Designing a nanobody against a bacterial antibiotic biosynthesis monooxygenase

The target is a bacterial antibiotic biosynthesis monooxygenase, or possibly one domain of it. The site spans a helical stretch, a loop and the strand that follows, with both nonpolar and charged side chains.

Target sequence: MEKLTVLAEMRARTGKESQLRSALLDLVGPTHAEEGCLDYDLHESLDEKGLFWFYENWTSAEALEKHLGSAHLQALPAKLEGLLDGPVRIIRCRRLHAPKSSGGSAGR

Starting nanobody (VHH) sequence: EVQLVESGGGLVQAGGSLRLSCAASGSISYIFTMGWYRQAPGKQRVVVASIDAFGYAEYSNSVKGRFTISRDNAKNTVYLQMNSLKPEDTAVYYCWLNDINGNDYWGQGTQVTVSS

Nothing here is measured in an experiment: the structures and all changes in binding are a model's predictions. Residues are numbered sequentially along each chain, not by an antibody scheme. Each step mutates the best design so far, within the nanobody's binding loops, CDR1, CDR2 and CDR3.

Q: The first step combines F32Y, F54K, Y56R and I100V. Binder Phe32 rests on target Ile90, Phe54 on target Leu76, Val88 and Ile90, Tyr56 on target Leu84, Gly86 and Pro87, and Ile100 on target Leu64 and Arg92. What happens?

A: A large predicted loss, with no reliable pose. Two positive charges facing nonpolar surface are a plausible cause, though the four mutations cannot be separated.

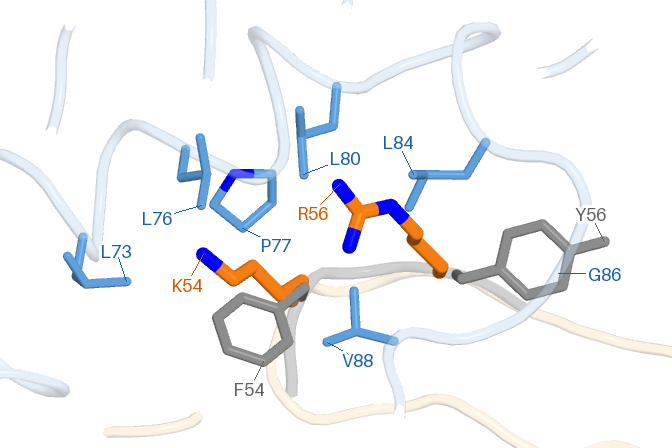
F54K and Y56R overlaid on the earlier pose near target Leu76, Leu84 and Val88, with old side chains gray, new ones orange and target residues blue. The close-ups each come from a single predicted structure, whose polar contacts are dashed; the text goes by what most predictions agree on, which may be fewer bonds.

Q: What about F54S alone, which puts serine where a CDR2 ring meets target Leu76, Val88 and Ile90?

A: The predicted loss is again large, and the model cannot place the binder with confidence. A small polar serine probably cannot cover the hydrophobic surface that phenylalanine buries.

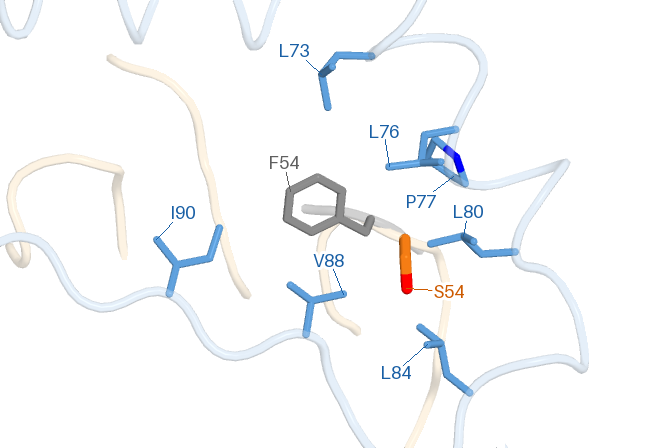
F54S beside target Leu76, Val88 and Ile90.

Q: Binder Asp104, in CDR3, has no lasting contact with the target. What does D104E do?

A: It brings a predicted gain and is carried forward. Glutamate keeps the charge and adds a little length, but it makes no stable contact either, so the contacts do not explain the result.

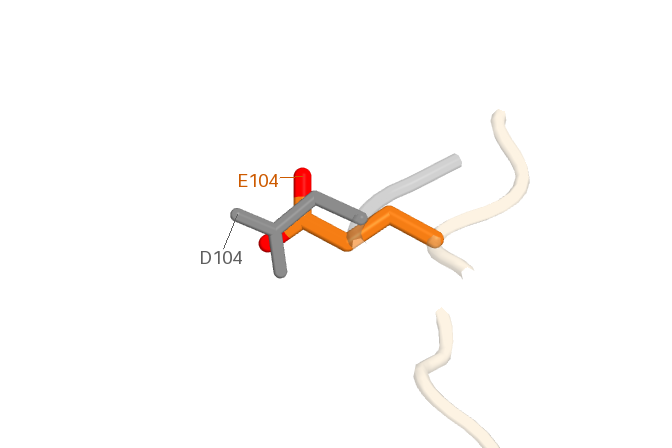
D104E, with no target residue near enough to draw.

Q: Binder Gly102, also in CDR3, just brushes target Arg92. What follows when G102N gives it a side chain?

A: Predicted binding is essentially unchanged, and glycine stays. The asparagine finds no regular partner on the target.

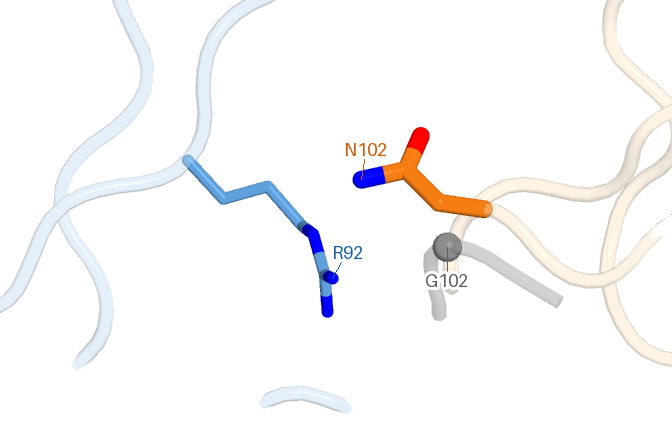
G102N near target Arg92.

Q: Now take Y56Q, E58D, I100Y and G102E. Binder Tyr56 lies along the target loop from Leu84 to Pro87. Ile100 meets target Leu64, Glu65 and Leu68, and its backbone hydrogen-bonds to Arg92. Binder Glu58 and Gly102 graze target Pro87 and Arg92, respectively. How does the set fare?

A: It suffers a large predicted loss and yields no dependable pose. Removing the ring at 56 or crowding the helix with one at 100 could each contribute.

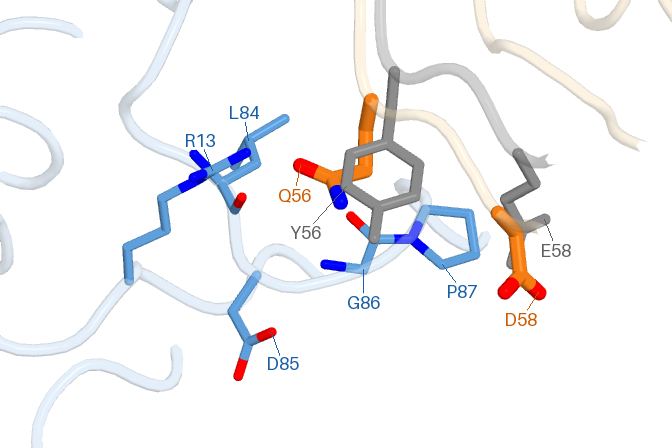
Y56Q and E58D near target Leu84, Asp85, Gly86 and Pro87.

Q: In CDR2, Asp52 touches target Pro87 and hydrogen-bonds to the backbone of Val88. What comes of D52F, an acid exchanged for an aromatic ring?

A: A large predicted gain, making this the best design so far. Phe52 lies against target Val88 and Ile90, and the pose shifts. Binder Tyr30 now reaches target Glu65, Phe32 reaches target Arg92, and Ala53 reaches target Leu68, while Phe54 leaves target Leu76, Leu80 and Val88. Burying a ring on these nonpolar side chains is likely more favorable than holding a charge there, away from water.

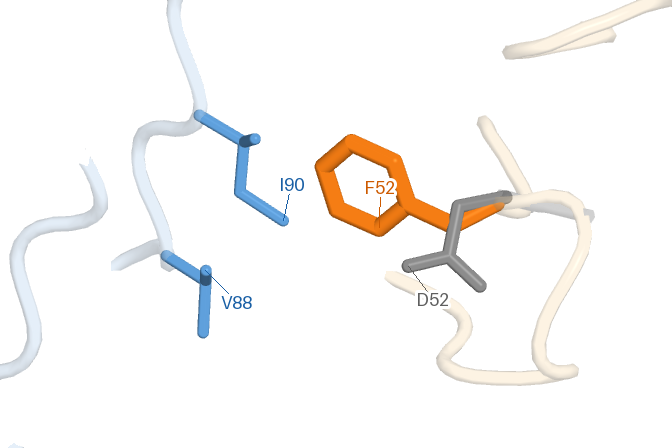
D52F beside target Val88 and Ile90, with the old binder overlaid on the new pose.

Q: Consider Y30H, Y56R, N98L and I100R. Binder Tyr30 contacts target Glu65 and Leu68, and Tyr56 now covers target Pro77, Leu80, Leu84 and Val88. In CDR3, Asn98 and the Ile100 backbone hydrogen-bond to target Arg92, and Ile100 also meets target Ala61, Leu64 and Glu65. Which way does this go?

A: Toward a large predicted loss, with the pose left uncertain. Arginine seems ill suited to the nonpolar surroundings of position 56, and leucine's side chain cannot hydrogen-bond, but neither effect is isolated.

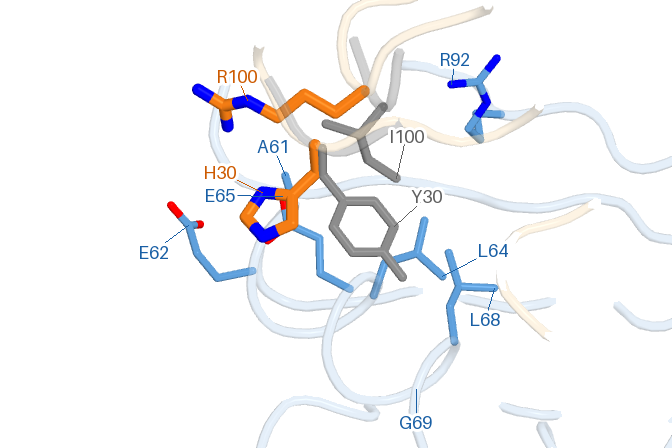
I100R and Y30H overlaid on the earlier pose near target Leu64, Glu65, Leu68 and Arg92.

Q: The next step joins Y30F, A57I, E58Q and N98D. Binder Tyr30 sits on target Glu65 and Leu68, Ala57 has no regular contact, Glu58 touches target Pro87 and bonds to the Val88 backbone, and Asn98 bonds to target Arg92. What is the net effect?

A: About even in the prediction, so the set is not kept. Phe30 and Gln58 preserve the old contacts, Gln58 also leans on target Val88, and Ile57 finds no partner. Asp98 forms a salt bridge with target Arg92, but the Ile100 backbone loses its bond to that arginine, so these changes may cancel.

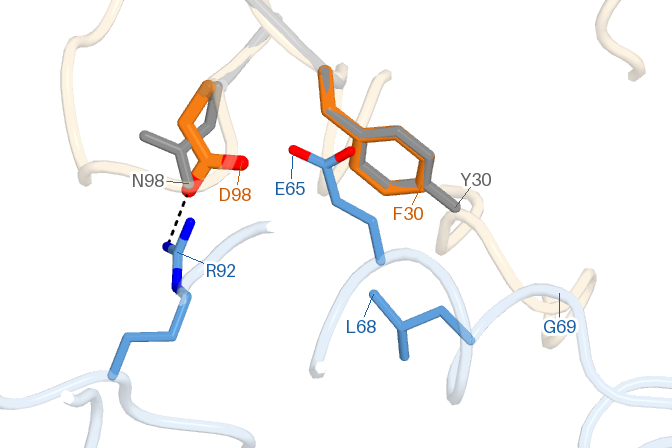
Y30F and N98D with target Glu65, Leu68 and Arg92.

Q: Binder Gly102 still only skims target Arg92. What does G102Q bring?

A: A large predicted loss. Gln102 makes a hydrogen bond to the backbone of target Arg92, but binder Ile100 loses both its backbone bond to Arg92 and its contact with target Glu65. The new bond apparently comes at the cost of unsettling CDR3. Asparagine, tolerated here earlier, is shorter and was tried before the pose shifted.

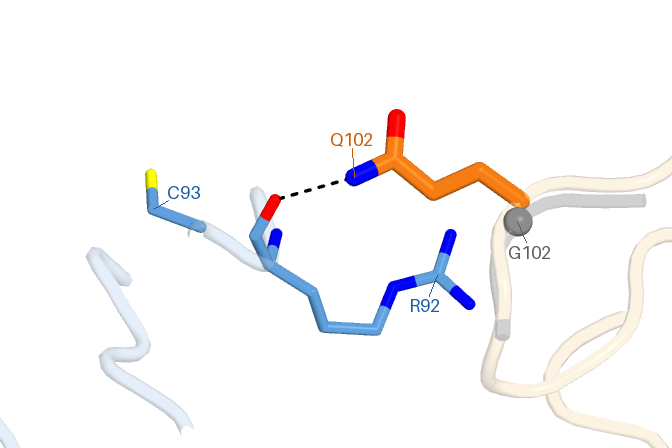
G102Q near target Arg92 and Cys93.

Q: E58S shortens the CDR2 residue that touches target Pro87 and hydrogen-bonds to the Val88 backbone. How does the design respond?

A: Predicted binding holds level, and Glu58 stays. Serine makes only glancing contact with Pro87 and lacks the bond, which suggests that these contacts add little.

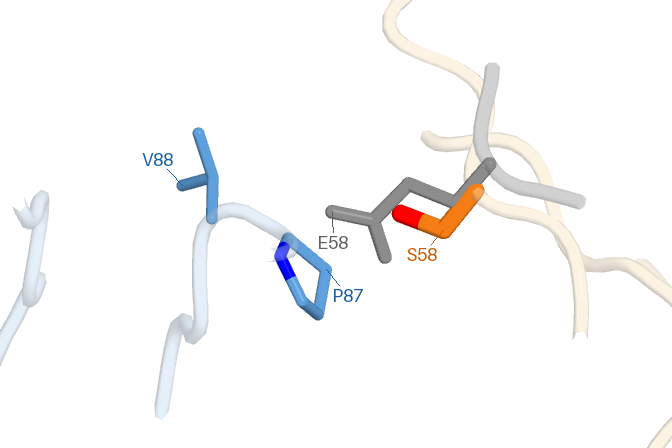
E58S beside target Pro87 and Val88.

Q: Suppose F32A, F52M, Y56R and N98Y come together. Binder Phe32 contacts target Leu68, Ile90 and Arg92, Phe52 covers target Val88 and Ile90, Tyr56 occupies the patch around target Leu80, and Asn98 bonds to target Arg92. What results?

A: The model predicts a large loss and finds no convincing pose. Removing three aromatic rings from their contacts probably costs much packing, though each mutation's share is unknown.

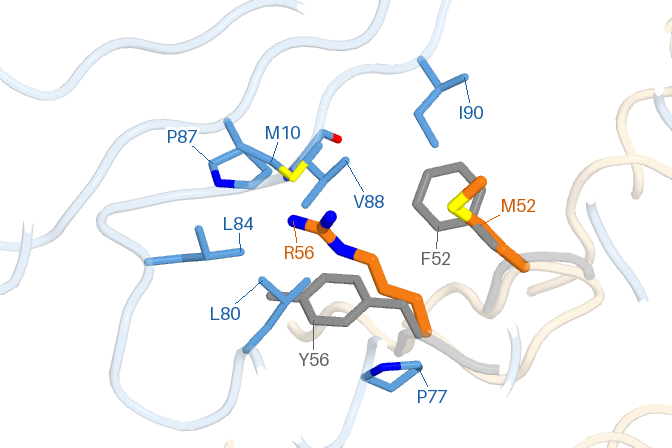
Y56R and F52M overlaid on the earlier pose near target Leu80, Leu84, Val88 and Ile90.

Q: And Y30F, F52D, Y56F and N98D? Binder Tyr30 meets target Glu65 and Leu68, Phe52 meets target Val88 and Ile90, Tyr56 lies on the target's Leu80 patch, and Asn98 bonds to target Arg92.

A: This too is a large predicted loss, without a trustworthy pose. F52D is the natural suspect because it reverses an earlier large gain, but the other mutations may contribute.

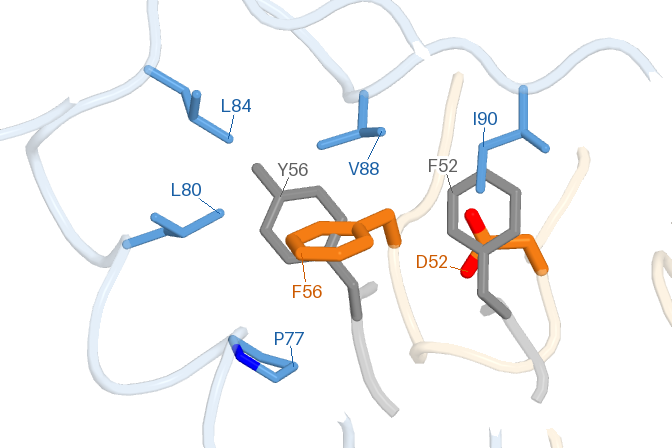
Y56F and F52D near target Leu80, Leu84, Val88 and Ile90.

Q: Another step combines S29G, F52Y, E58Q and N98D. Ser29, in CDR1, has no stable contact. Binder Phe52 rests on target Val88 and Ile90, Glu58 engages target Pro87 and Val88, and Asn98 bonds to target Arg92. What should we expect?

A: A predicted gain, and all four are carried forward. Tyr52 keeps the ring's packing and adds hydrogen bonds to the backbone of target Val88 and Ile90. Gln58 retains the bond to Val88, Asp98 forms a salt bridge with Arg92, and Gly29 has no partner, while binder Ala53 loses a backbone bond to target Gln74. Since E58Q and N98D were part of a neutral set earlier, the tyrosine hydroxyl is an appealing explanation, but no variant isolates it.

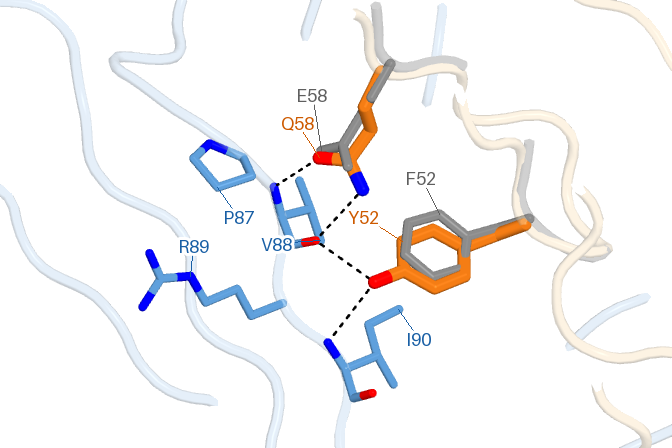
F52Y and E58Q along target Pro87, Val88, Arg89 and Ile90.

Q: Binder Tyr52 covers target Val88 and Ile90 and bonds to their backbone. Y52S keeps a hydroxyl and removes the ring. Where does that lead?

A: To a large predicted loss and an unresolved pose. Serine is probably too short either to cover those side chains or to put its hydroxyl in the same place.

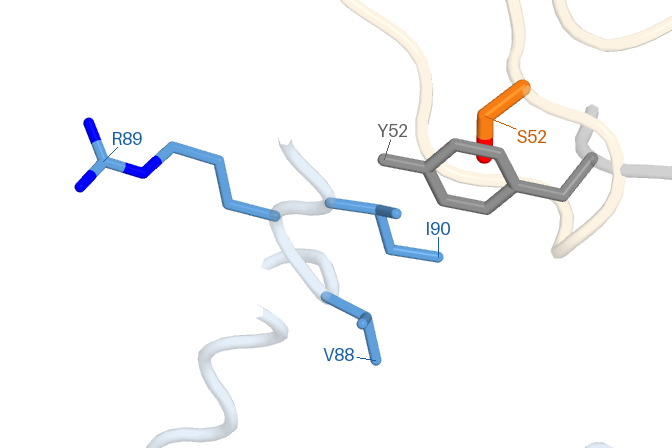
Y52S beside target Val88, Arg89 and Ile90.

Q: Try Y30W, Y52F, F54P and N101V. Binder Tyr30 touches target Glu65 and Leu68, Tyr52 holds target Val88 and Ile90, Phe54 sits among target Leu68, Leu73, Pro77 and Ile90, and Asn101 grazes target Ala61 and Arg92. How do they do?

A: The predicted loss is large, and no clear pose emerges. Phenylalanine at 52 served earlier, so suspicion falls more on proline, which removes the aromatic ring at 54 and constrains the backbone. The bulkier Trp30 or Val101 could also matter.

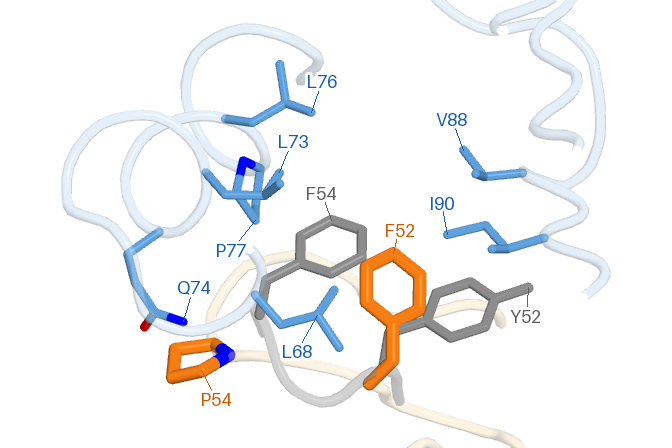
F54P and Y52F overlaid on the earlier pose near target Leu68, Leu73, Pro77, Val88 and Ile90.

Q: What does Y30F do alone, taking the hydroxyl from the CDR1 ring that lies on target Glu65 and Leu68?

A: It makes no appreciable predicted difference, and Tyr30 stays. Phenylalanine touches the same residues, so the ring appears to be what counts.

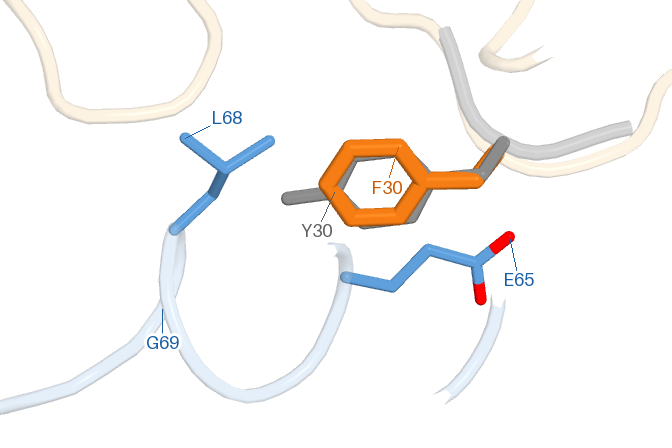
Y30F beside target Glu65, Leu68 and Gly69.

The best design overall carries S29G, D52Y, E58Q, N98D and D104E. It shows a large predicted gain over the start, with a confidently modelled interface.

Final sequence: EVQLVESGGGLVQAGGSLRLSCAASGSIGYIFTMGWYRQAPGKQRVVVASIYAFGYAQYSNSVKGRFTISRDNAKNTVYLQMNSLKPEDTAVYYCWLDDINGNEYWGQGTQVTVSS

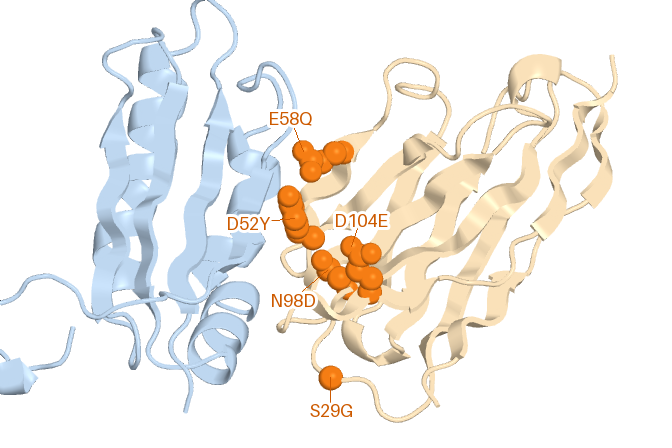
The whole final complex, with the target pale blue, the binder pale orange and side chains that differ from the start as orange spheres.

For this target, the predictions favor aromatic CDR2 side chains on its nonpolar surface. The clearest case is a ring at binder position 52 over target Val88 and Ile90, where tyrosine can also bond to the backbone. Phe54 is supported by the predicted loss with serine, and Tyr56 covers the patch around target Leu80, although it is never mutated alone.

Around this core, the favored design sets Phe32 against target Leu68, Ile90 and Arg92, and Ile100 against the helix near target Leu64. Binder Asp98 and the backbones of Asp99 and Ile100 hold target Arg92. Position 30 accepts tyrosine or phenylalanine, position 58 tolerates several polar residues, and Glu104 is favored for no visible reason.

The predictions argue against serine at 52 or 54, aspartate at 52, and glutamine at 102, whose new hydrogen bond comes with lost contacts nearby. Less certainly, since the evidence comes from combined mutations, they also disfavor positive charges at 54, 56 and 100.